Student: The target is a peptide maturation system acyl carrier-related protein from Clostridium, possibly just one domain of it. Its sequence is: MEAILEKTLDKQQVLDKLSEVIERRFNFSVKEISPSWENELILGSKFGFTPRELIYLFFEVQKEFNLRIPQEHILDGSFKTLAGIADSILQVYESEN

The starting design is a 72-residue minibinder: MTLEEIERFLEYVFRKLRDFLSDEEEEEFVEVFRDIKKEYGLSPEDEETIITAAKLFFELARELKERRRLAQ

A model of the two together, with the target as the first chain:
Amino acid sequence: MEAILEKTLDKQQVLDKLSEVIERRFNFSVKEISPSWENELILGSKFGFTPRELIYLFFEVQKEFNLRIPQEHILDGSFKTLAGIADSILQVYESEN
Amino acid sequence: MTLEEIERFLEYVFRKLRDFLSDEEEEEFVEVFRDIKKEYGLSPEDEETIITAAKLFFELARELKERRRLAQ
């Protein structure tokens, strides 16, 4: 059962953990900014992160998910939204398993 | 990280970022780098990644501010 759960990480589980990480690290309730919070631009006005905070988030994600995210995911624009970050996490996770 | 290692990294960063960031943004990045190194540690790969992040994230923030200004 544990091996199946480890292999079946899905996007919603990743998004839920991302929201928890952000709330804990930045004291920010991301799910309250919009019904489509996962698609809001992190640097946009509703989300309101600064470039500094987004850089911190990149490293916090690597720590909390225990993975290394290649900078290609920064270059392709995945870190514009939480949905994009979740896609990056899933891609890295699948490649390591 | 020693003060000497920080100074060497900052000289490297200055060469890589001076055409992309304002003086104010460079000062902000220096603070971010120090905080990241202290909290997470940095491998050599992390140093390249944080430079890439600075270039892209500061540029995106400027673009979004400009788009909002022009939309008025």
């Amino acid at each position: 059962m544990e091996a199946i759960l480890e292999k079946t990480l899905d996007k919603q589980q990743v998004l839920d953990k991302l929201s928890e990480v952000i709330e804990r690290r930045f004291n920010f309730s991301v799910k309250e900014i919009s019904p489509s919070w996962e698609n809001e631009l992190i640097l946009g006005s509703k989300f309101g992160f600064t470039p500094r905070e987004l850089i911190y988030l990149f490293f916090e994600v690597q720590k909390e998910f225990n993975l290394r995210i290649p900078q290609e995911h920064i270059l392709d624009g995945s870190f514009k939204t939480l949905a994009g970050i979740a896609d990056s996490i899933l891609q890295v996770y699948e490649s390591e398993n | 990280m020693t003060l000497e290692e920080i100074e060497r990294f900052l000289e490297y960063v200055f060469r890589k970022l001076r055409d992309f960031l304002s003086d104010e943004e460079e000062e902000e990045f220096v603070e971010v780098f120090r905080d990241i190194k202290k909290e997470y540690g940095l491998s050599p790969e992390d140093e390249e990644t944080i430079i890439t992040a600075a270039k892209l994230f500061f540029e995106l923030a400027r673009e979004l501010k400009e788009r909002r200004r022009l939309a008025q």

How does it sit on the target?

Tutor: Every structure and outcome here is a computed estimate, and nothing is measured. The binder rests its second and third helices on a largely helical surface. Its Val32, Ile36, Tyr40, Leu42 and Ile50 cover a hydrophobic stretch formed by target Ile55, Tyr56 and Phe59. Binder Phe57 nestles among target Pro51, Leu54, Ile55, Ile74 and Phe79. Around the rim, binder Glu31, Glu39 and Asp46 form salt bridges with target Arg52, Arg25 and Arg68, respectively. This design is the current lead until another beats it.

Student: Does Tyr40Asn/Leu64Phe favour binding or disfavour it?

Tutor: It is predicted to disfavour it strongly. Tyr40 lies against target Phe59, Glu60 and Lys63 and hydrogen-bonds to Glu60, whereas the short asparagine only grazes Lys63. Phe64 keeps leucine's contacts with target Leu41 and Leu43, so the missing tyrosine is the likelier cause.

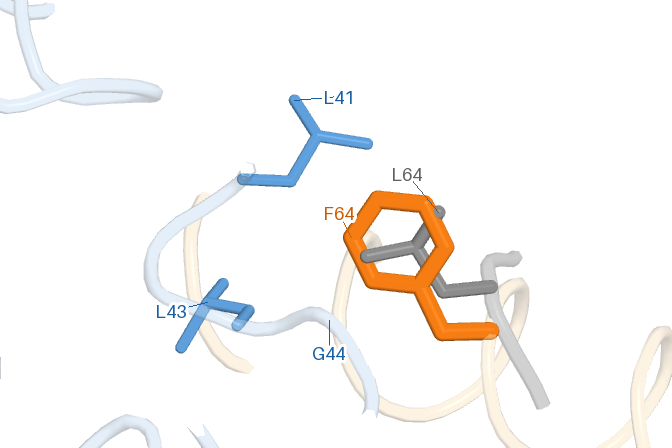
Leu64Phe beside target Leu41, Leu43 and Gly44, with the old side chain gray, the new one orange and target residues blue. Each close-up shows one of several predicted models, with close polar atoms joined by dashes; a bond that most other predictions lack is treated as absent in the text.

Student: Does Leu42Gln/Phe58Asp bring about stronger binding than the current lead's?

Tutor: No, predicted binding weakens sharply. Glutamine gives up the loop leucine's contact with target Phe59, and aspartate hardly reaches target Pro51, where Phe58 rests. Both put polar groups beside nonpolar surface, so either could be responsible.

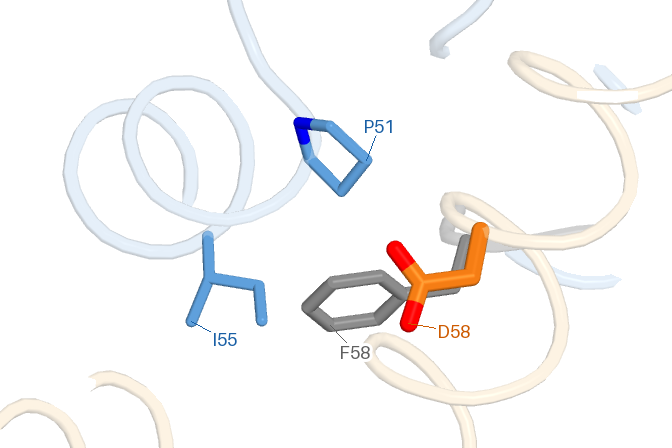
Phe58Asp with target Pro51 and Ile55.

Student: If the current lead acquired Glu31Tyr/Arg68Gln, which way would binding move?

Tutor: Downward, most likely. The uncharged tyrosine cannot replace Glu31's salt bridge to target Arg52 and finds no lasting partner. Binder position 68 only skims the target loop around Ser45 before and after, so the lost charge pair is the more visible explanation.

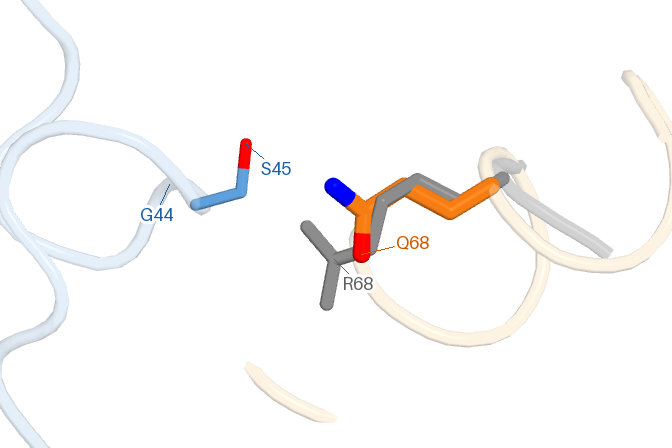
Binder Arg68Gln near target Gly44 and Ser45.

Student: Would you expect Tyr40Phe/Ile50Leu to help the binder engage the target?

Tutor: No, predicted engagement is essentially unaffected, and the current lead stays. Phe40 lacks the hydroxyl that bonds to target Glu60, but still lies against Phe59, Glu60 and Lys63 and adds Tyr56. Leu50 keeps target Phe59 while letting go of Ile55. This suggests that the ring at position 40 matters more than its hydrogen bond.

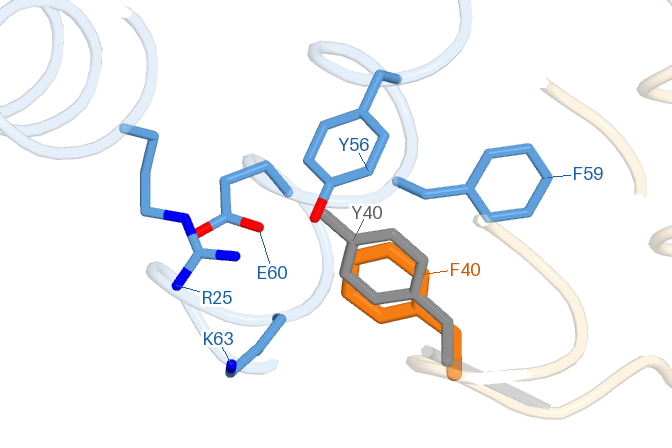
Tyr40Phe among target Arg25, Tyr56, Phe59, Glu60 and Lys63.

Student: Does Glu28Asp/Ile36Val give better affinity than the current lead has?

Tutor: No, computed affinity is about equal, so neither substitution is kept. Either acid at position 28 just brushes target Arg52. Valine, a carbon smaller than isoleucine, loses target Ile55 but holds Tyr56 and Phe59, while binder Asp35 gains a salt bridge to Arg52.

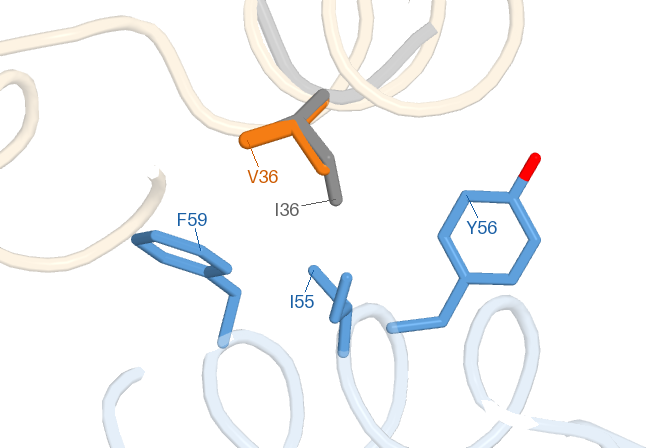
Ile36Val with target Ile55, Tyr56 and Phe59.

Student: What consequence does Leu42Trp/Ala61Lys have for binding?

Tutor: Modelled binding becomes weaker. Lys61 retains alanine's contact with target Pro51, leans on Leu43 and hydrogen-bonds to the backbone of Leu43 and Phe49. However, the bulky Trp42 loses target Phe59, and binder Ile50 slips off Ile55. Those hydrophobic losses may outweigh the new bonds.

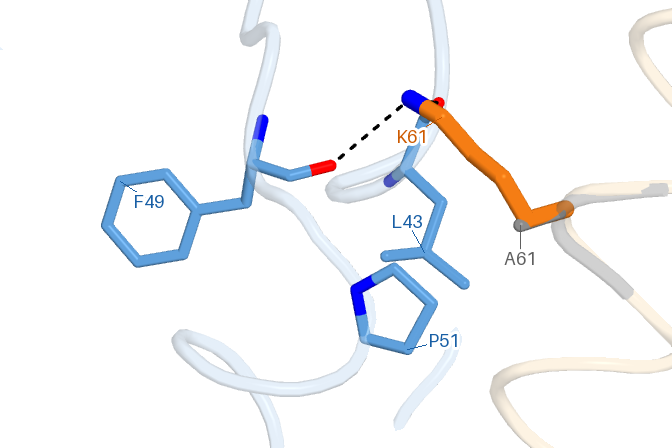
Ala61Lys with target Leu43, Phe49 and Pro51.

Student: Is binding favoured or disfavoured by Glu39Arg/Ala61Arg?

Tutor: Heavily disfavoured, in the prediction. Glu39 pairs with target Arg25, although it also sits near the like-charged Glu60. Arginine there loses the salt bridge, makes no stable contact and may be repelled by Arg25. Arg61 touches target Pro51 as alanine does, bringing a charge without a new partner.

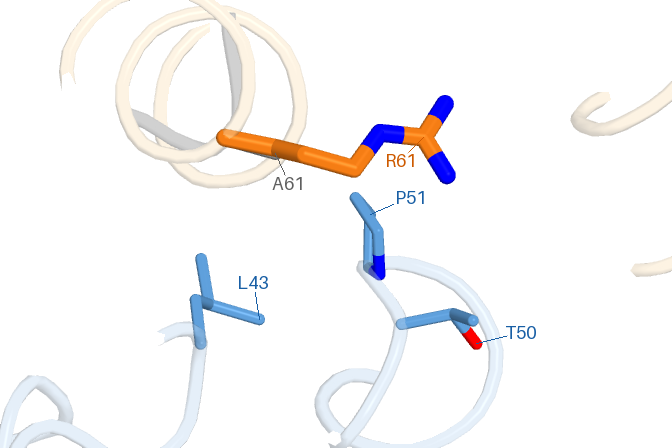
Ala61Arg near target Leu43, Thr50 and Pro51.

Student: Does Glu39Asp/Tyr40Ser make binding stronger than the current lead's?

Tutor: No, it is expected to be far weaker. Aspartate keeps the charge but seems too short to reach target Arg25, and serine replaces none of the tyrosine's contacts. Neighbouring binder Leu42 also comes away from target Phe59, so this whole edge loosens.

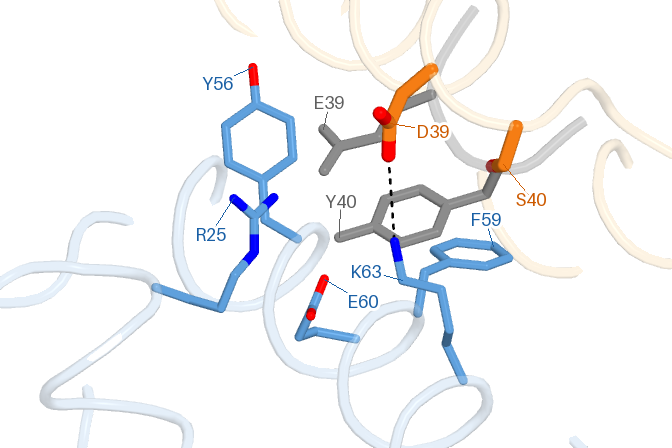
Tyr40Ser and Glu39Asp with target Arg25, Tyr56, Phe59, Glu60 and Lys63.

Student: Suppose the current lead took on Glu28Tyr/Val32Gln. Where would binding go?

Tutor: Probably steeply downward. The binder can no longer be placed reliably, so its new contacts are unknown. Glu28 is peripheral, whereas Val32 fits against target Arg52 and Ile55. A longer, polar glutamine might disrupt that fit, but this is conjecture.

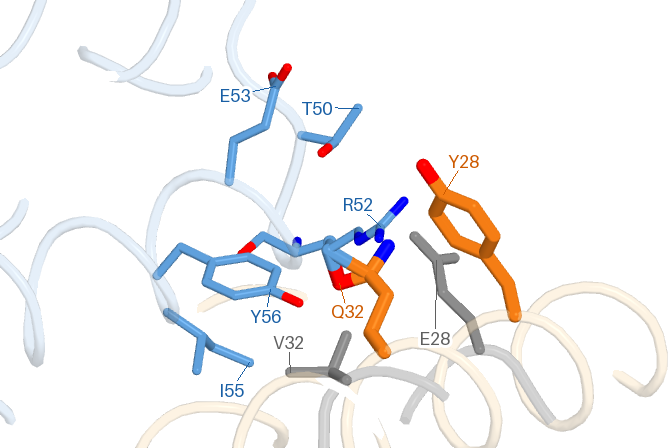
Val32Gln and Glu28Tyr near target Thr50, Arg52, Glu53, Ile55 and Tyr56.

Student: Should Tyr40Leu/Phe57Ile help the binder engage?

Tutor: No, it is predicted to hinder engagement severely, and again no trustworthy arrangement emerges. The binder loses the ring over target Phe59 and the ring in the hollow between Pro51 and Phe79. Smaller aliphatic groups may be unable to fill that space, though the two effects cannot be separated.

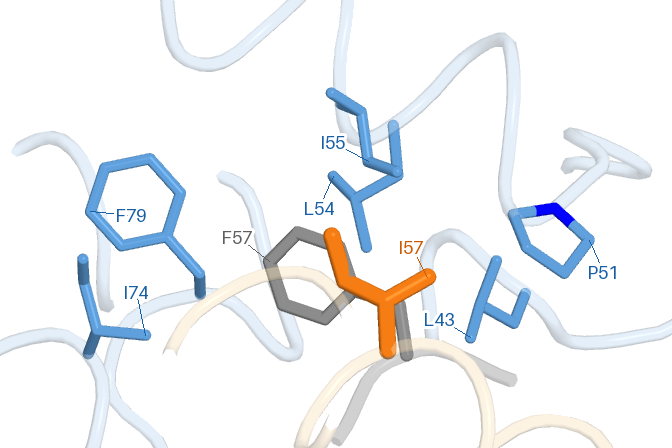
Phe57Ile among target Leu43, Pro51, Leu54, Ile55, Ile74 and Phe79.

Student: Does Ile50Tyr/Ala53Gly improve on the current lead's affinity?

Tutor: No, predicted affinity is much poorer. Tyr50 still meets target Ile55 and Phe59, and position 53 has only glancing contact either way, so the contacts explain little. Tyrosine might crowd the site, and glycine tends to destabilise helices.

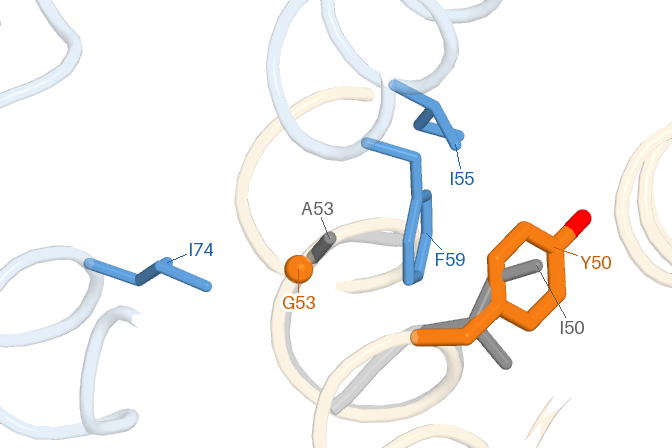
Ile50Tyr and Ala53Gly with target Ile55, Phe59 and Ile74.

Student: What does Ile36Val/Thr49Asn do to binding?

Tutor: Computed binding becomes stronger, and this design becomes the current lead. Val36 again holds target Tyr56 and Phe59 without Ile55. Asn49 keeps threonine's contact with target Phe58 and extends to Ile74. Since the earlier trial with Val36 was neutral, asparagine's extra reach is a plausible contributor, though neither substitution appears alone.

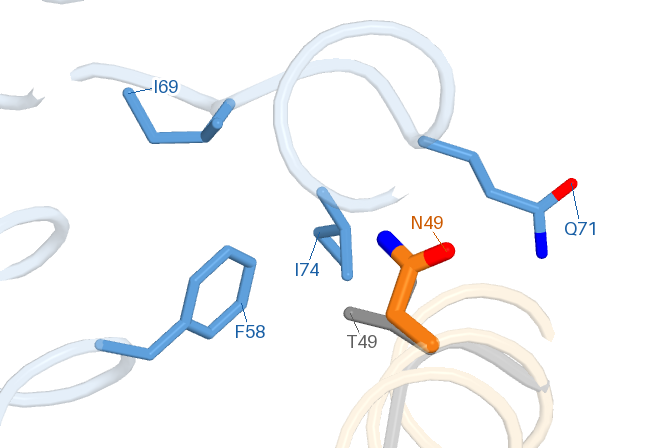
Thr49Asn with target Phe58, Ile69, Gln71 and Ile74.

Student: Does adding Phe58Val/Leu60Ala favour binding or disfavour it?

Tutor: It is predicted to favour it, and both substitutions join the current lead. Val58 preserves the nonpolar contact with target Pro51 using less bulk. Ala60 gives up leucine's contact with target Lys80 and scarcely meets Leu43, while binder Val32 gains target Tyr56. Smaller side chains may let the helices settle better, but the contacts offer no clear reason.

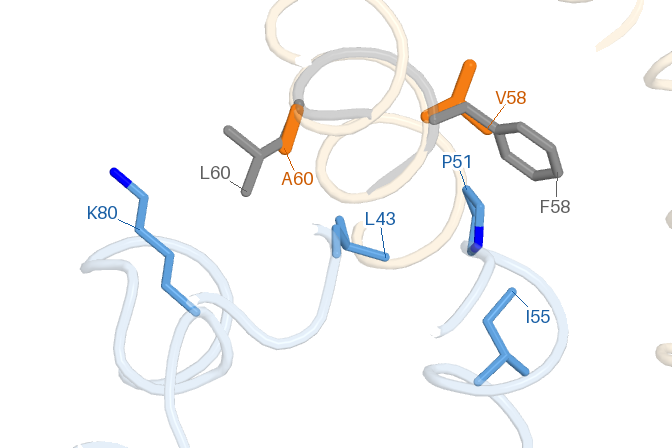
Phe58Val and Leu60Ala with target Leu43, Pro51, Ile55 and Lys80.

Student: Does Asp35Tyr/Phe57His yield stronger binding than the current lead's?

Tutor: No, modelled binding falls a long way, and the binder shifts. Tyr35 still rests on target Tyr56 but loses aspartate's hydrogen bond to it. His57 keeps target Pro51 and Ile55 while losing Leu54 and Phe79. A smaller, more polar ring probably suits that oily hollow poorly.

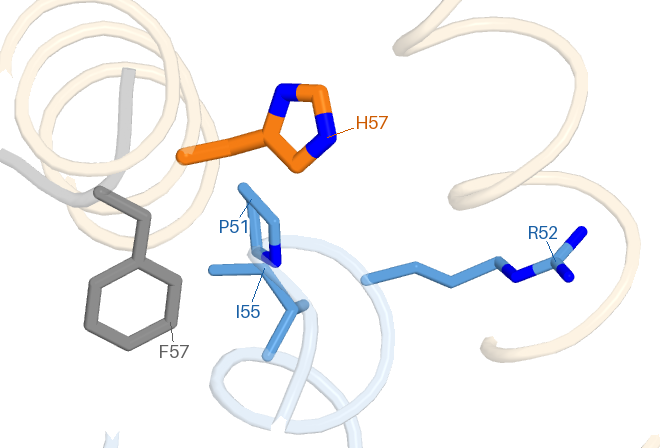
Phe57His with target Pro51, Arg52 and Ile55, the old binder laid onto the new pose.

Student: If Leu42Met/Asn49Glu entered the current lead, which direction would binding take?

Tutor: Most likely far downward. Glu49 trades target Gln71 and Ile74, where asparagine now rests, for contact with Phe59, a hydrogen bond to Gln62 and a salt bridge to Arg68. But the binder moves, Met42 misses Phe59, and binder Ile50 leaves both Ile55 and Phe59. The polar gains apparently cannot pay for the lost packing.

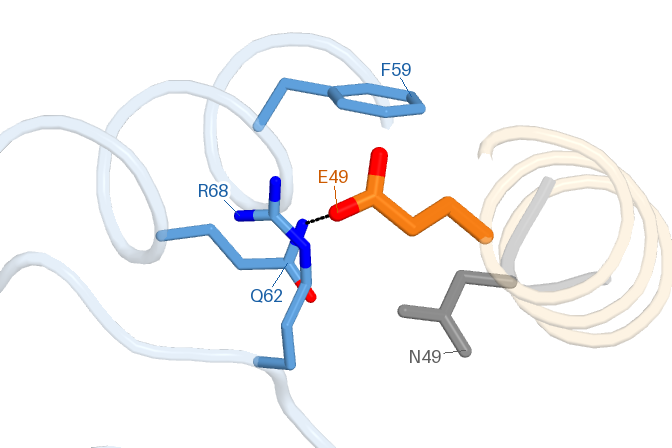
Asn49Glu with target Phe59, Gln62 and Arg68, the old binder laid onto the new pose.

Student: Would you expect Leu42Phe/Phe57Val to aid engagement?

Tutor: No, the prediction is a major setback, with the binder displaced again. Phe42 maintains the contact with target Phe59, but Val57 reaches only Ile55, abandoning Pro51, Leu54 and Phe79. Along with the isoleucine and histidine trials, this suggests that Phe57 is an anchor.

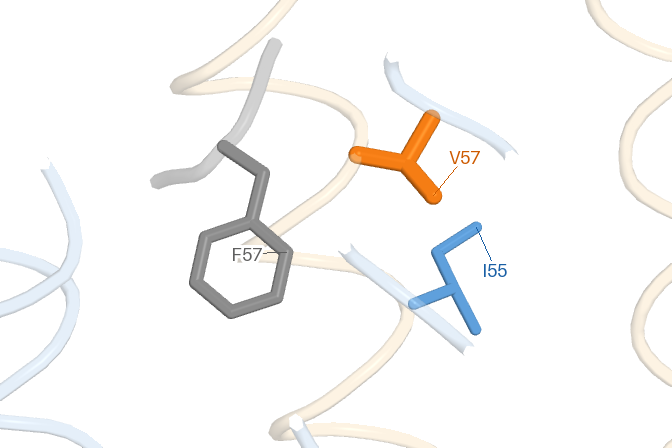
Phe57Val with target Ile55, the old binder laid onto the new pose.

Student: Does Glu45Asp/Glu48Ser give better affinity than the current lead?

Tutor: No, computed affinity is far poorer. These glutamates only graze target Arg68 and Gln71, respectively; Asp45 loses that touch and Ser48 keeps it. Such slight contacts do not explain the drop. Both replacements are weaker helix formers and might unsettle the start of the third helix, since the binder shifts and its Ile50 leaves target Ile55.

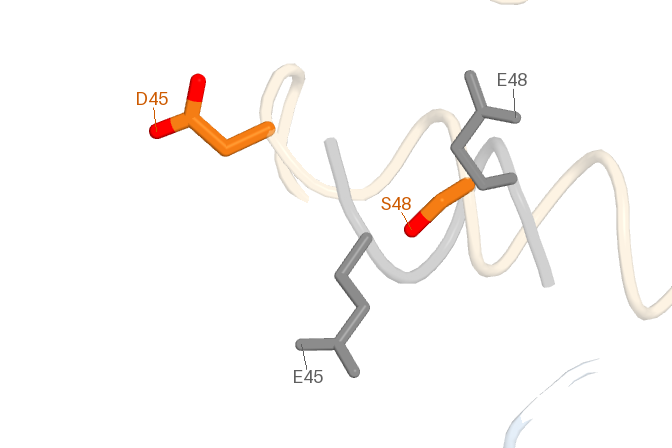
Glu45Asp and Glu48Ser, the old binder laid onto the new pose, with no target residue near enough to draw.

Student: What consequence does Ile50Leu/Thr52Ile have for binding?

Tutor: Predicted binding becomes stronger, making this the current lead. Leu50 covers target Ile55 and Phe59 as isoleucine does. Ile52 gives up threonine's hydrogen bond to target Gln71 and its contact with Leu75, and lies against Gln71 instead, while binder Asn49 takes over the hydrogen bonding. That division of labour may help, though the gain belongs to the pair.

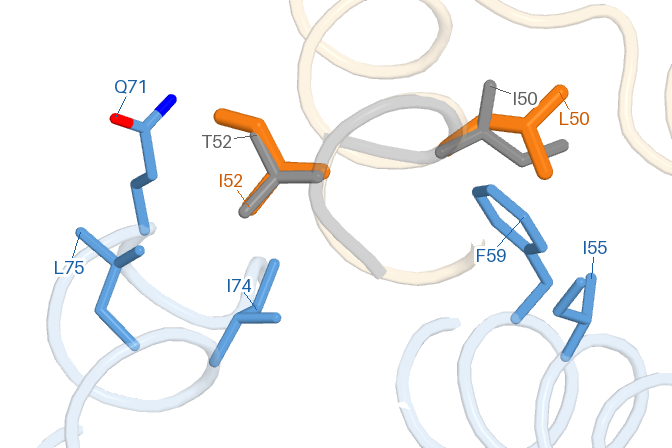
Thr52Ile and Ile50Leu with target Ile55, Phe59, Gln71, Ile74 and Leu75.

Student: Which design is best overall?

Tutor: That one, carrying Ile36Val/Thr49Asn/Ile50Leu/Thr52Ile/Phe58Val/Leu60Ala. It is predicted to bind far better than the starting design, with a confidently modelled interface. Its sequence is: MTLEEIERFLEYVFRKLRDFLSDEEEEEFVEVFRDVKKEYGLSPEDEENLIIAAKLFVEAARELKERRRLAQ

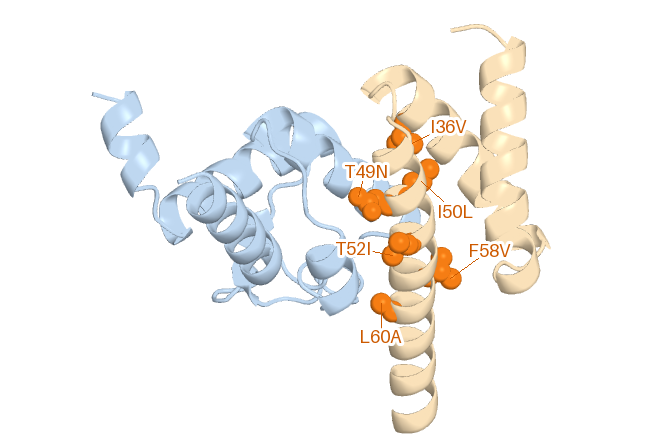
The whole final complex, with the target pale blue, the binder pale orange and side chains that differ from the start as orange spheres.

Student: So what does this target want from a binder?

Tutor: The predictions favour well-fitted hydrophobic packing. That means phenylalanine at binder position 57 in the hollow by target Leu54 and Phe79, and an aromatic ring at 40 with leucine at 42 against target Phe59. Modest aliphatic residues at binder positions 32, 36 and 50 cover target Ile55, Tyr56 and Phe59, while valine at 58 and alanine at 60 suffice. At the rim, the best design sets binder Asn49 and Ile52 against target Gln71, Asp35 against Tyr56, and Glu39 and Asp46 against Arg25 and Arg68.

Although substitutions always come in pairs, the predictions argue against replacing Phe57, losing the ring at 40, or shortening or reversing the charged side chain at 39. They also discourage polar groups at 32, 42 or 58, disturbing the start of the third helix, and gaining polar bonds at the expense of the hydrophobic centre.